Mutating a minibinder against the lipoprotein carrier LolA

The surface that the binder covers on LolA, the outer membrane lipoprotein carrier protein of Gammaproteobacteria, is largely hydrophobic. Strands, helices and loops all contribute leucines, with aromatic, polar and charged side chains among them. The structures and outcomes described here come from a model's predictions, not from measurements, and real binding may differ.

The target sequence is: MAALSLALLAMSLAKPAPCGQFEQQKMLPGLSKPLVSPGRYGLRDGALVWHSLSPFESTLIIKGSGLYQQLPGQEPVQLASADNPLVASLASLLPAVIQGDQAALETHFVVSQEAAGLRLVPKDALLKAALEAIDVEGQPPALIRMLEPQGGQTLIQLTPGTCQ

The starting binder, of 87 residues, is: EKIPALAKGKIARPDEEKFTFEVEFFDEDGELIEGLSATVEMDKKNPEPGKSKVTYFKDGKEVELPELENMVFLAVSLFFFGFDFFP

Each trial mutates the best binder so far, called the reference, and is compared with it.

Trial 1 combines Phe19Glu, Phe85Trp and Pro87Asn, and ranks far lower. In the reference, binder Phe19 rests on target Pro55, Phe85 sits among target Leu90, Leu127, Ala130 and Leu131, and Pro87 meets target Leu86. The variant cannot be placed reliably. Charge, bulk and polarity arrive at hydrophobic contacts together, so no single mutation can be blamed.

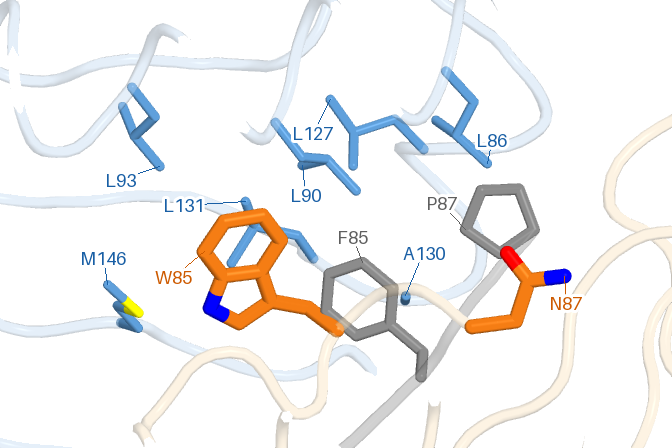
Phe85Trp and Pro87Asn with target Leu86, Leu90, Leu127 and Leu131, with old side chains gray, new ones orange and target residues blue. Throughout, dashed lines are the polar contacts of just the one model drawn; the discussion ignores those that don't recur across predictions.

Phe19Asp, alone in trial 2, sends computed binding sharply down, again leaving the binder's placement uncertain. A carboxylate is a poor substitute for a ring lying against target Pro55, and the mutation may also disturb the binder's second strand. An acid here could likewise account for trial 1.

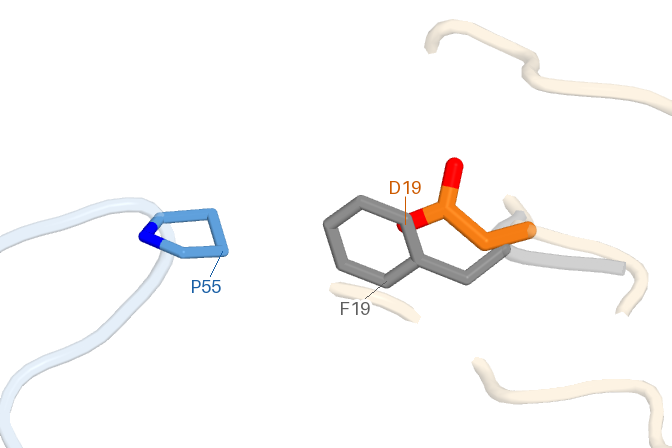
Phe19Asp by target Pro55, with the variant laid onto the reference pose.

Trial 3, with Leu6Phe, Pro47Lys and Ser77Leu, underperforms badly in silico. Binder Leu6 had touched target Leu126 and Ala130, Pro47 target Phe56, and Ser77 target Leu79. With no dependable model of the new complex, the effects of the larger side chains and the added charge cannot be separated.

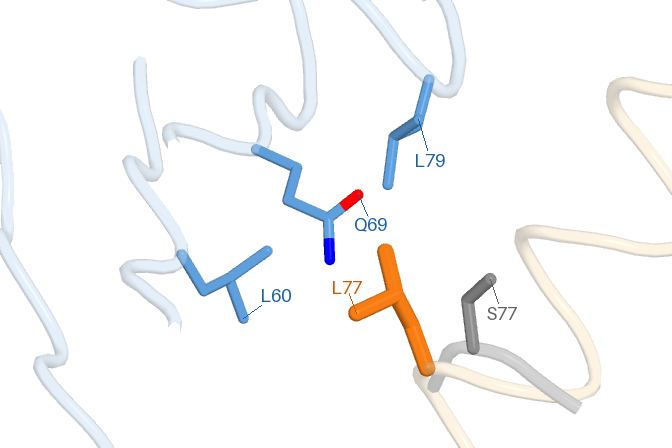
Ser77Leu with target Leu60, Gln69 and Leu79.

In trial 4, Phe81His ranks lower. The phenylalanine, on the binder's helix, lies against target Trp50, Ser58, Thr59 and Leu60. Histidine hydrogen-bonds to Ser58 and through a backbone contact with Trp50, but gives up the nonpolar contact with Trp50, which binder Phe83 picks up. The new bonds apparently do not repay the loss of a large hydrophobic ring.

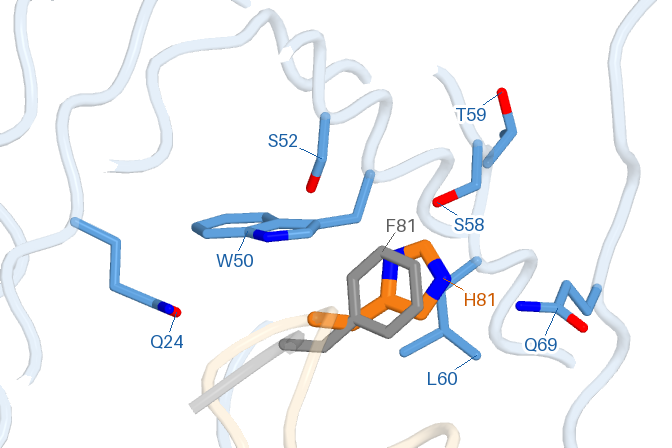
Phe81His with target Trp50, Ser58, Thr59 and Leu60.

Leu74Phe in trial 5 leaves computed binding about level. This helix position keeps its contact with target Leu79 and loses Ala80, so a ring seems tolerated without adding anything. Leucine stays.

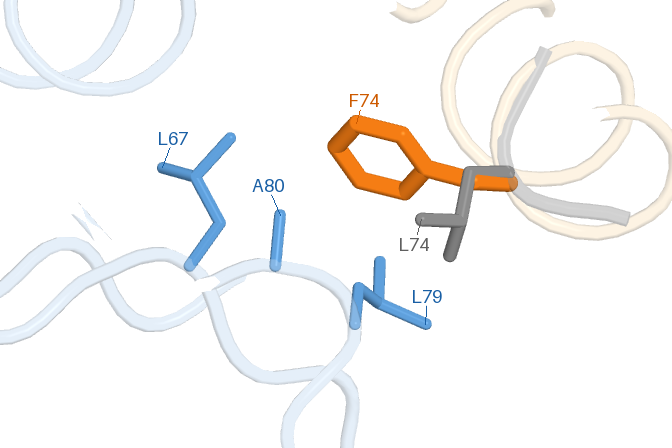
Leu74Phe with target Leu67, Leu79 and Ala80.

Trial 6 makes Phe79Tyr and ranks about the same. Either ring lies against target Lys26 and Leu28, and the hydroxyl finds no new partner. The reference is unchanged.

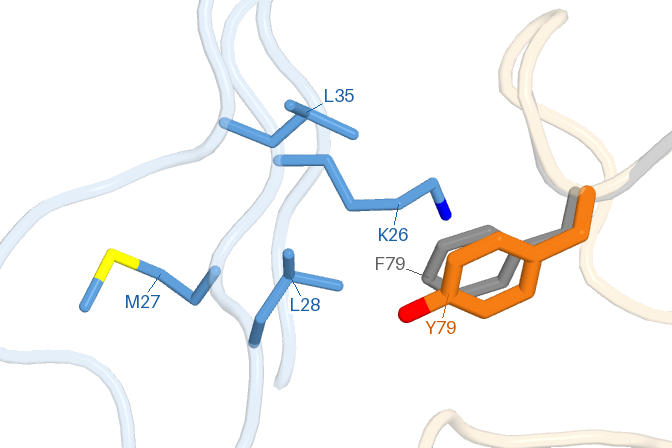
Phe79Tyr with target Lys26, Leu28 and Leu35.

With Leu78Ser in trial 7, computed binding goes down. Leucine reaches from the binder's helix to target Leu60 and Leu67, whereas serine makes no lasting contact, and binder Phe81 loses target Trp50 and Thr59 too. Leucine's reach probably fills this patch and supports its neighbor.

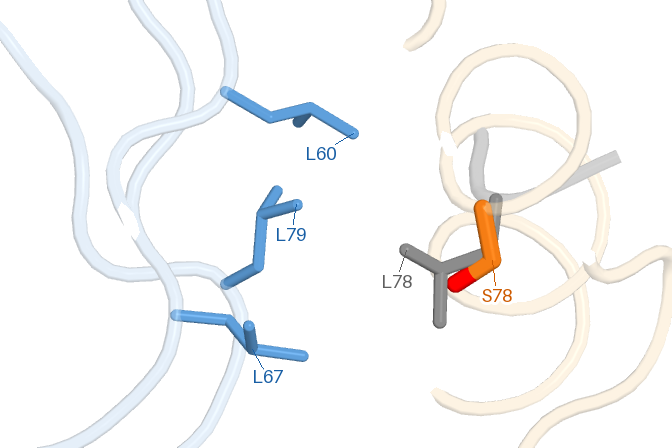
Leu78Ser with target Leu60, Leu67 and Leu79.

Asp15Asn, in trial 8, makes little difference to the ranking and is not kept. Neither side chain engages the target from this loop, which fits the indifference to charge.

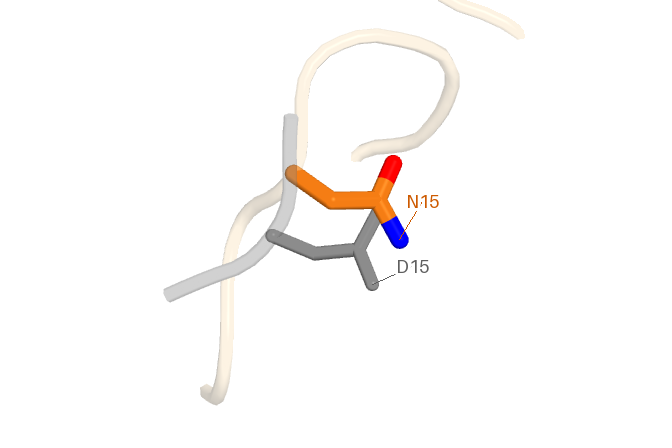
Asp15Asn, with no target residue close enough to draw.

Trial 9 introduces Ser77Ile, which outperforms the reference in silico and replaces it. Isoleucine keeps serine's contact with target Leu79 and extends to Gln69, plausibly covering more of the strand surface. Leucine here belonged to a much poorer variant in trial 3, but its companion mutations prevent a direct comparison.

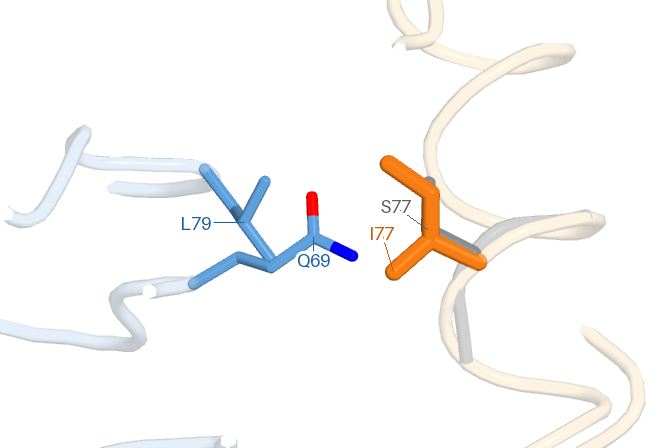
Ser77Ile with target Gln69 and Leu79.

Phe86Arg ranks far lower in trial 10. The phenylalanine, in the binder's C-terminal loop, lies against target Ala80 and Val87, and with arginine no convincing complex emerges. Bringing a charge into such nonpolar surroundings is the likely cost.

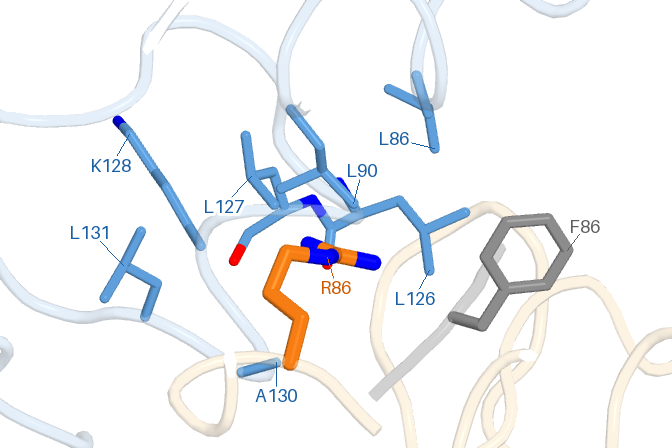
Phe86Arg with target Leu86, Leu90, Leu127 and Leu131, with the variant laid onto the reference pose.

In trial 11, Gly9Val raises computed binding and is carried forward. Neither residue has a steady target contact, so the effect looks indirect: valine suits a strand better than glycine and may stiffen the binder's first one. Elsewhere, binder Lys8 gains target Ala130, Phe79 gains target Leu35 and Pro87 gains target Leu127, while binder Glu48 lets go of target Leu71 and Gln74.

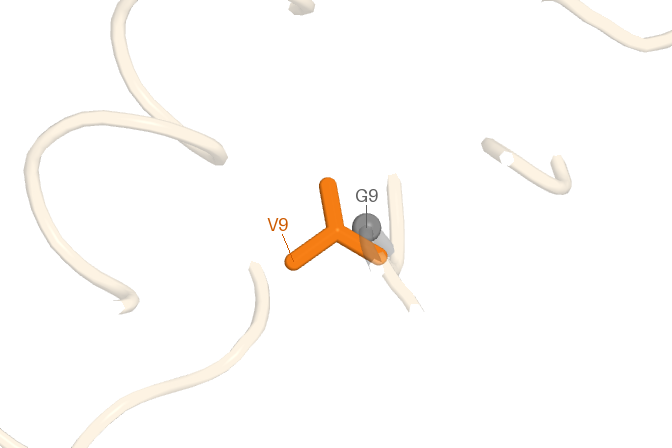
Gly9Val, with no target residue near enough to show.

Trial 12 joins Ile77Val, Leu78Ile and Phe81Ile, and underperforms in silico. Binder Val77 only grazes target Gln69 and Leu79, Ile78 loses target Leu67, and Ile81 holds target Trp50 and Leu60 but not Ser58 and Thr59. Hydrophobicity alone seems insufficient without reach and shape, though these beta-branched residues may also strain the helix, and their individual shares are unknown.

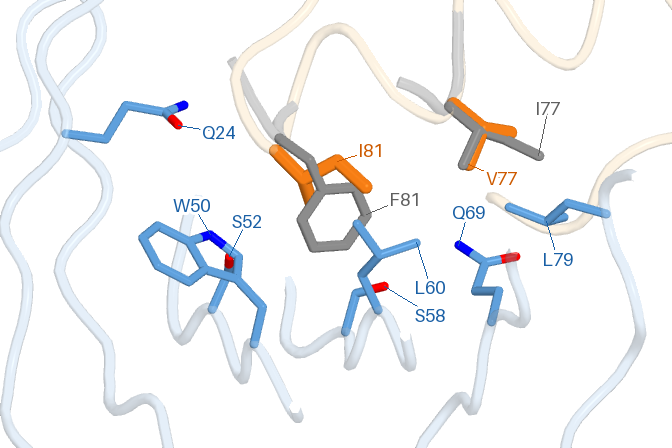
Phe81Ile and Ile77Val with target Trp50, Leu60, Gln69 and Leu79.

Ala12Glu, Pro47Gln and Phe85Ala together rank far lower in trial 13. The binder adopts a different pose, in which position 47 has left target Phe56 and position 85 has left target Leu90, Ala130 and Leu131. Position 12 has no lasting contact before or after. Losing the Phe85 ring is a plausible cause, but is not tested alone.

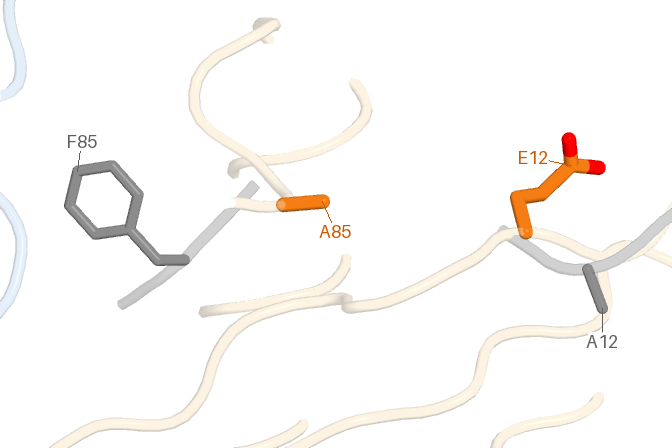
Phe85Ala and Ala12Glu, with the old binder laid onto the new pose and no target residue close enough to draw.

Computed binding falls steeply with Pro14Ile in trial 14. The proline only brushes target Leu31, yet the variant has no trustworthy placement. The contacts do not explain this; proline may be holding the binder's loop in shape.

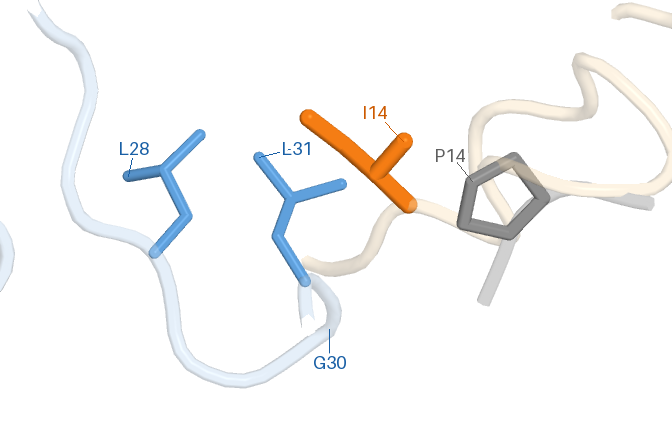
Pro14Ile with target Leu28, Gly30 and Leu31, with the variant laid onto the reference pose.

Trial 15 makes Asp84Glu and ranks far lower. Binder Asp84 already sits against the like charge of target Glu148. Glutamate stays there and adds a salt bridge to target Lys26, while binder Pro87 loses target Leu127. Perhaps the longer acid displaces the loop without relieving the repulsion, though the contacts hardly explain so large a drop.

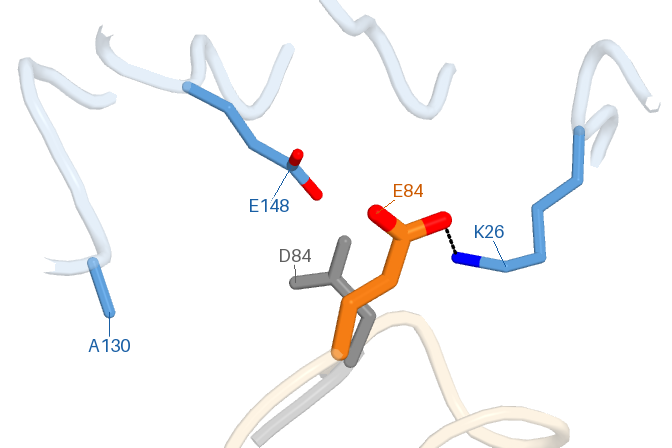
Asp84Glu with target Lys26, Ala130 and Glu148.

Gly82Asn, in trial 16, underperforms by a wide margin in silico. Glycine, just past the binder's helix, makes a backbone hydrogen bond with target Gln24. Asparagine hydrogen-bonds to target Gln24 and Thr154 and touches Met146 and Ile156, but binder Phe83 loses target Leu93 and Met146. The added side chain probably crowds its neighbor or alters the turn.

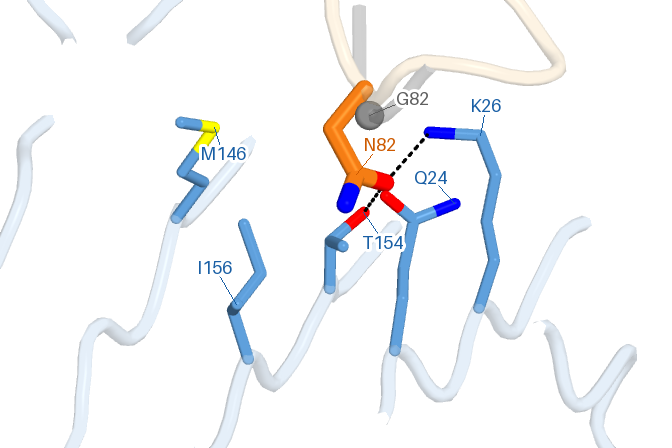
Gly82Asn with target Gln24, Met146, Thr154 and Ile156.

Arg13Pro in trial 17 leaves the ranking essentially where it was, and is not adopted. This loop position trades a glancing contact with target Gly30 for one with Leu31, and seems to contribute little either way.

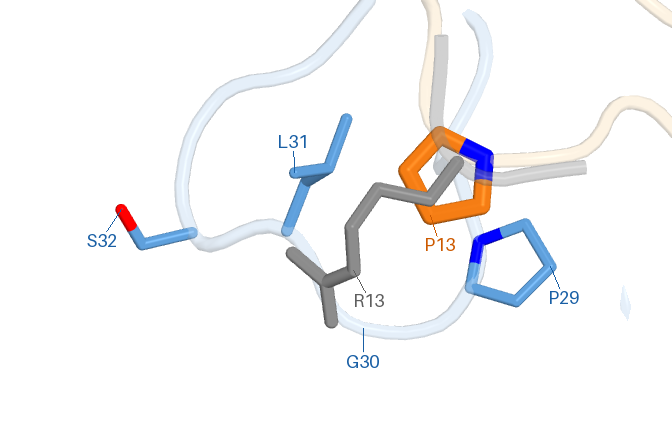
Arg13Pro with target Pro29, Gly30 and Leu31.

Trial 18 combines Ile11Leu, Gly50Glu and Asp84Pro, ranks higher, and becomes the reference. Binder Leu11 keeps the contact with target Leu28, and position 50 remains without a target partner. Pro84 still touches target Glu148, now with no like charge, and may steady the loop. That relief is an attractive explanation, but none of these mutations is isolated.

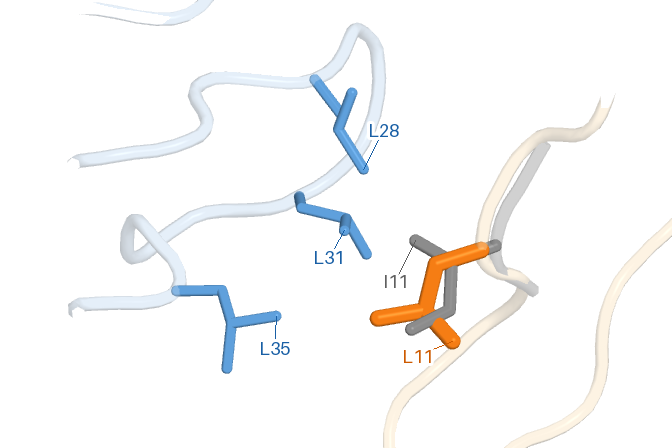
Ile11Leu with target Leu28, Leu31 and Leu35.

The best design overall carries Gly9Val, Ile11Leu, Gly50Glu, Ser77Ile and Asp84Pro. It ranks far above the start, and its interface is predicted with confidence.

Its sequence is: EKIPALAKVKLARPDEEKFTFEVEFFDEDGELIEGLSATVEMDKKNPEPEKSKVTYFKDGKEVELPELENMVFLAVILFFFGFPFFP

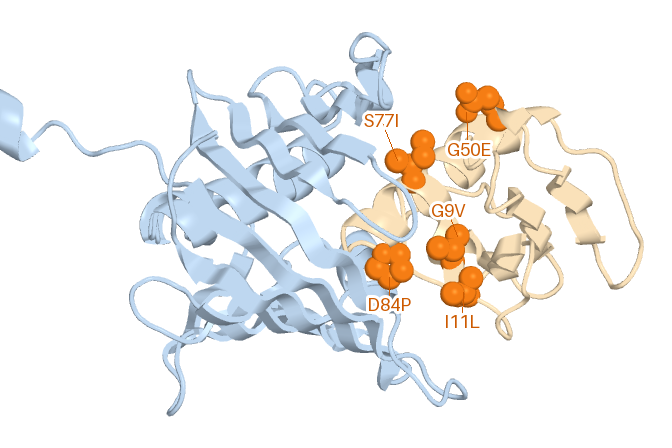
The final complex, with the target pale blue, the binder pale orange and side chains that differ from the start as orange spheres.

Against LolA, the predictions favor a hydrophobic helix and tail, binder residues 74 to 87, laid across the target's leucine-rich surface. On the helix they prefer isoleucine over serine at 77, leucine at 78, and phenylalanine at 81 against target Trp50 and Leu60. Position 74 accepts leucine or phenylalanine, and 79 phenylalanine or tyrosine. In the tail they favor glycine at 82 and phenylalanine at 86, with Phe85 and a neutral proline at 84 supported only by combined mutations. Binder Phe80, Phe83 and the salt bridge from binder Lys8 to target Glu148 persist in the model but are untested.

Outside that segment, the predictions favor Phe19 against target Pro55, along with Val9 and Pro14, which probably shape the binder itself. They argue against charges in place of the rings at 19 and 86, shortened hydrophobic side chains on the helix, and a longer acid beside target Glu148. Nor do they reward the extra hydrogen bonds or salt bridge gained at 81, 82 and 84, each of which comes with lost nonpolar contacts.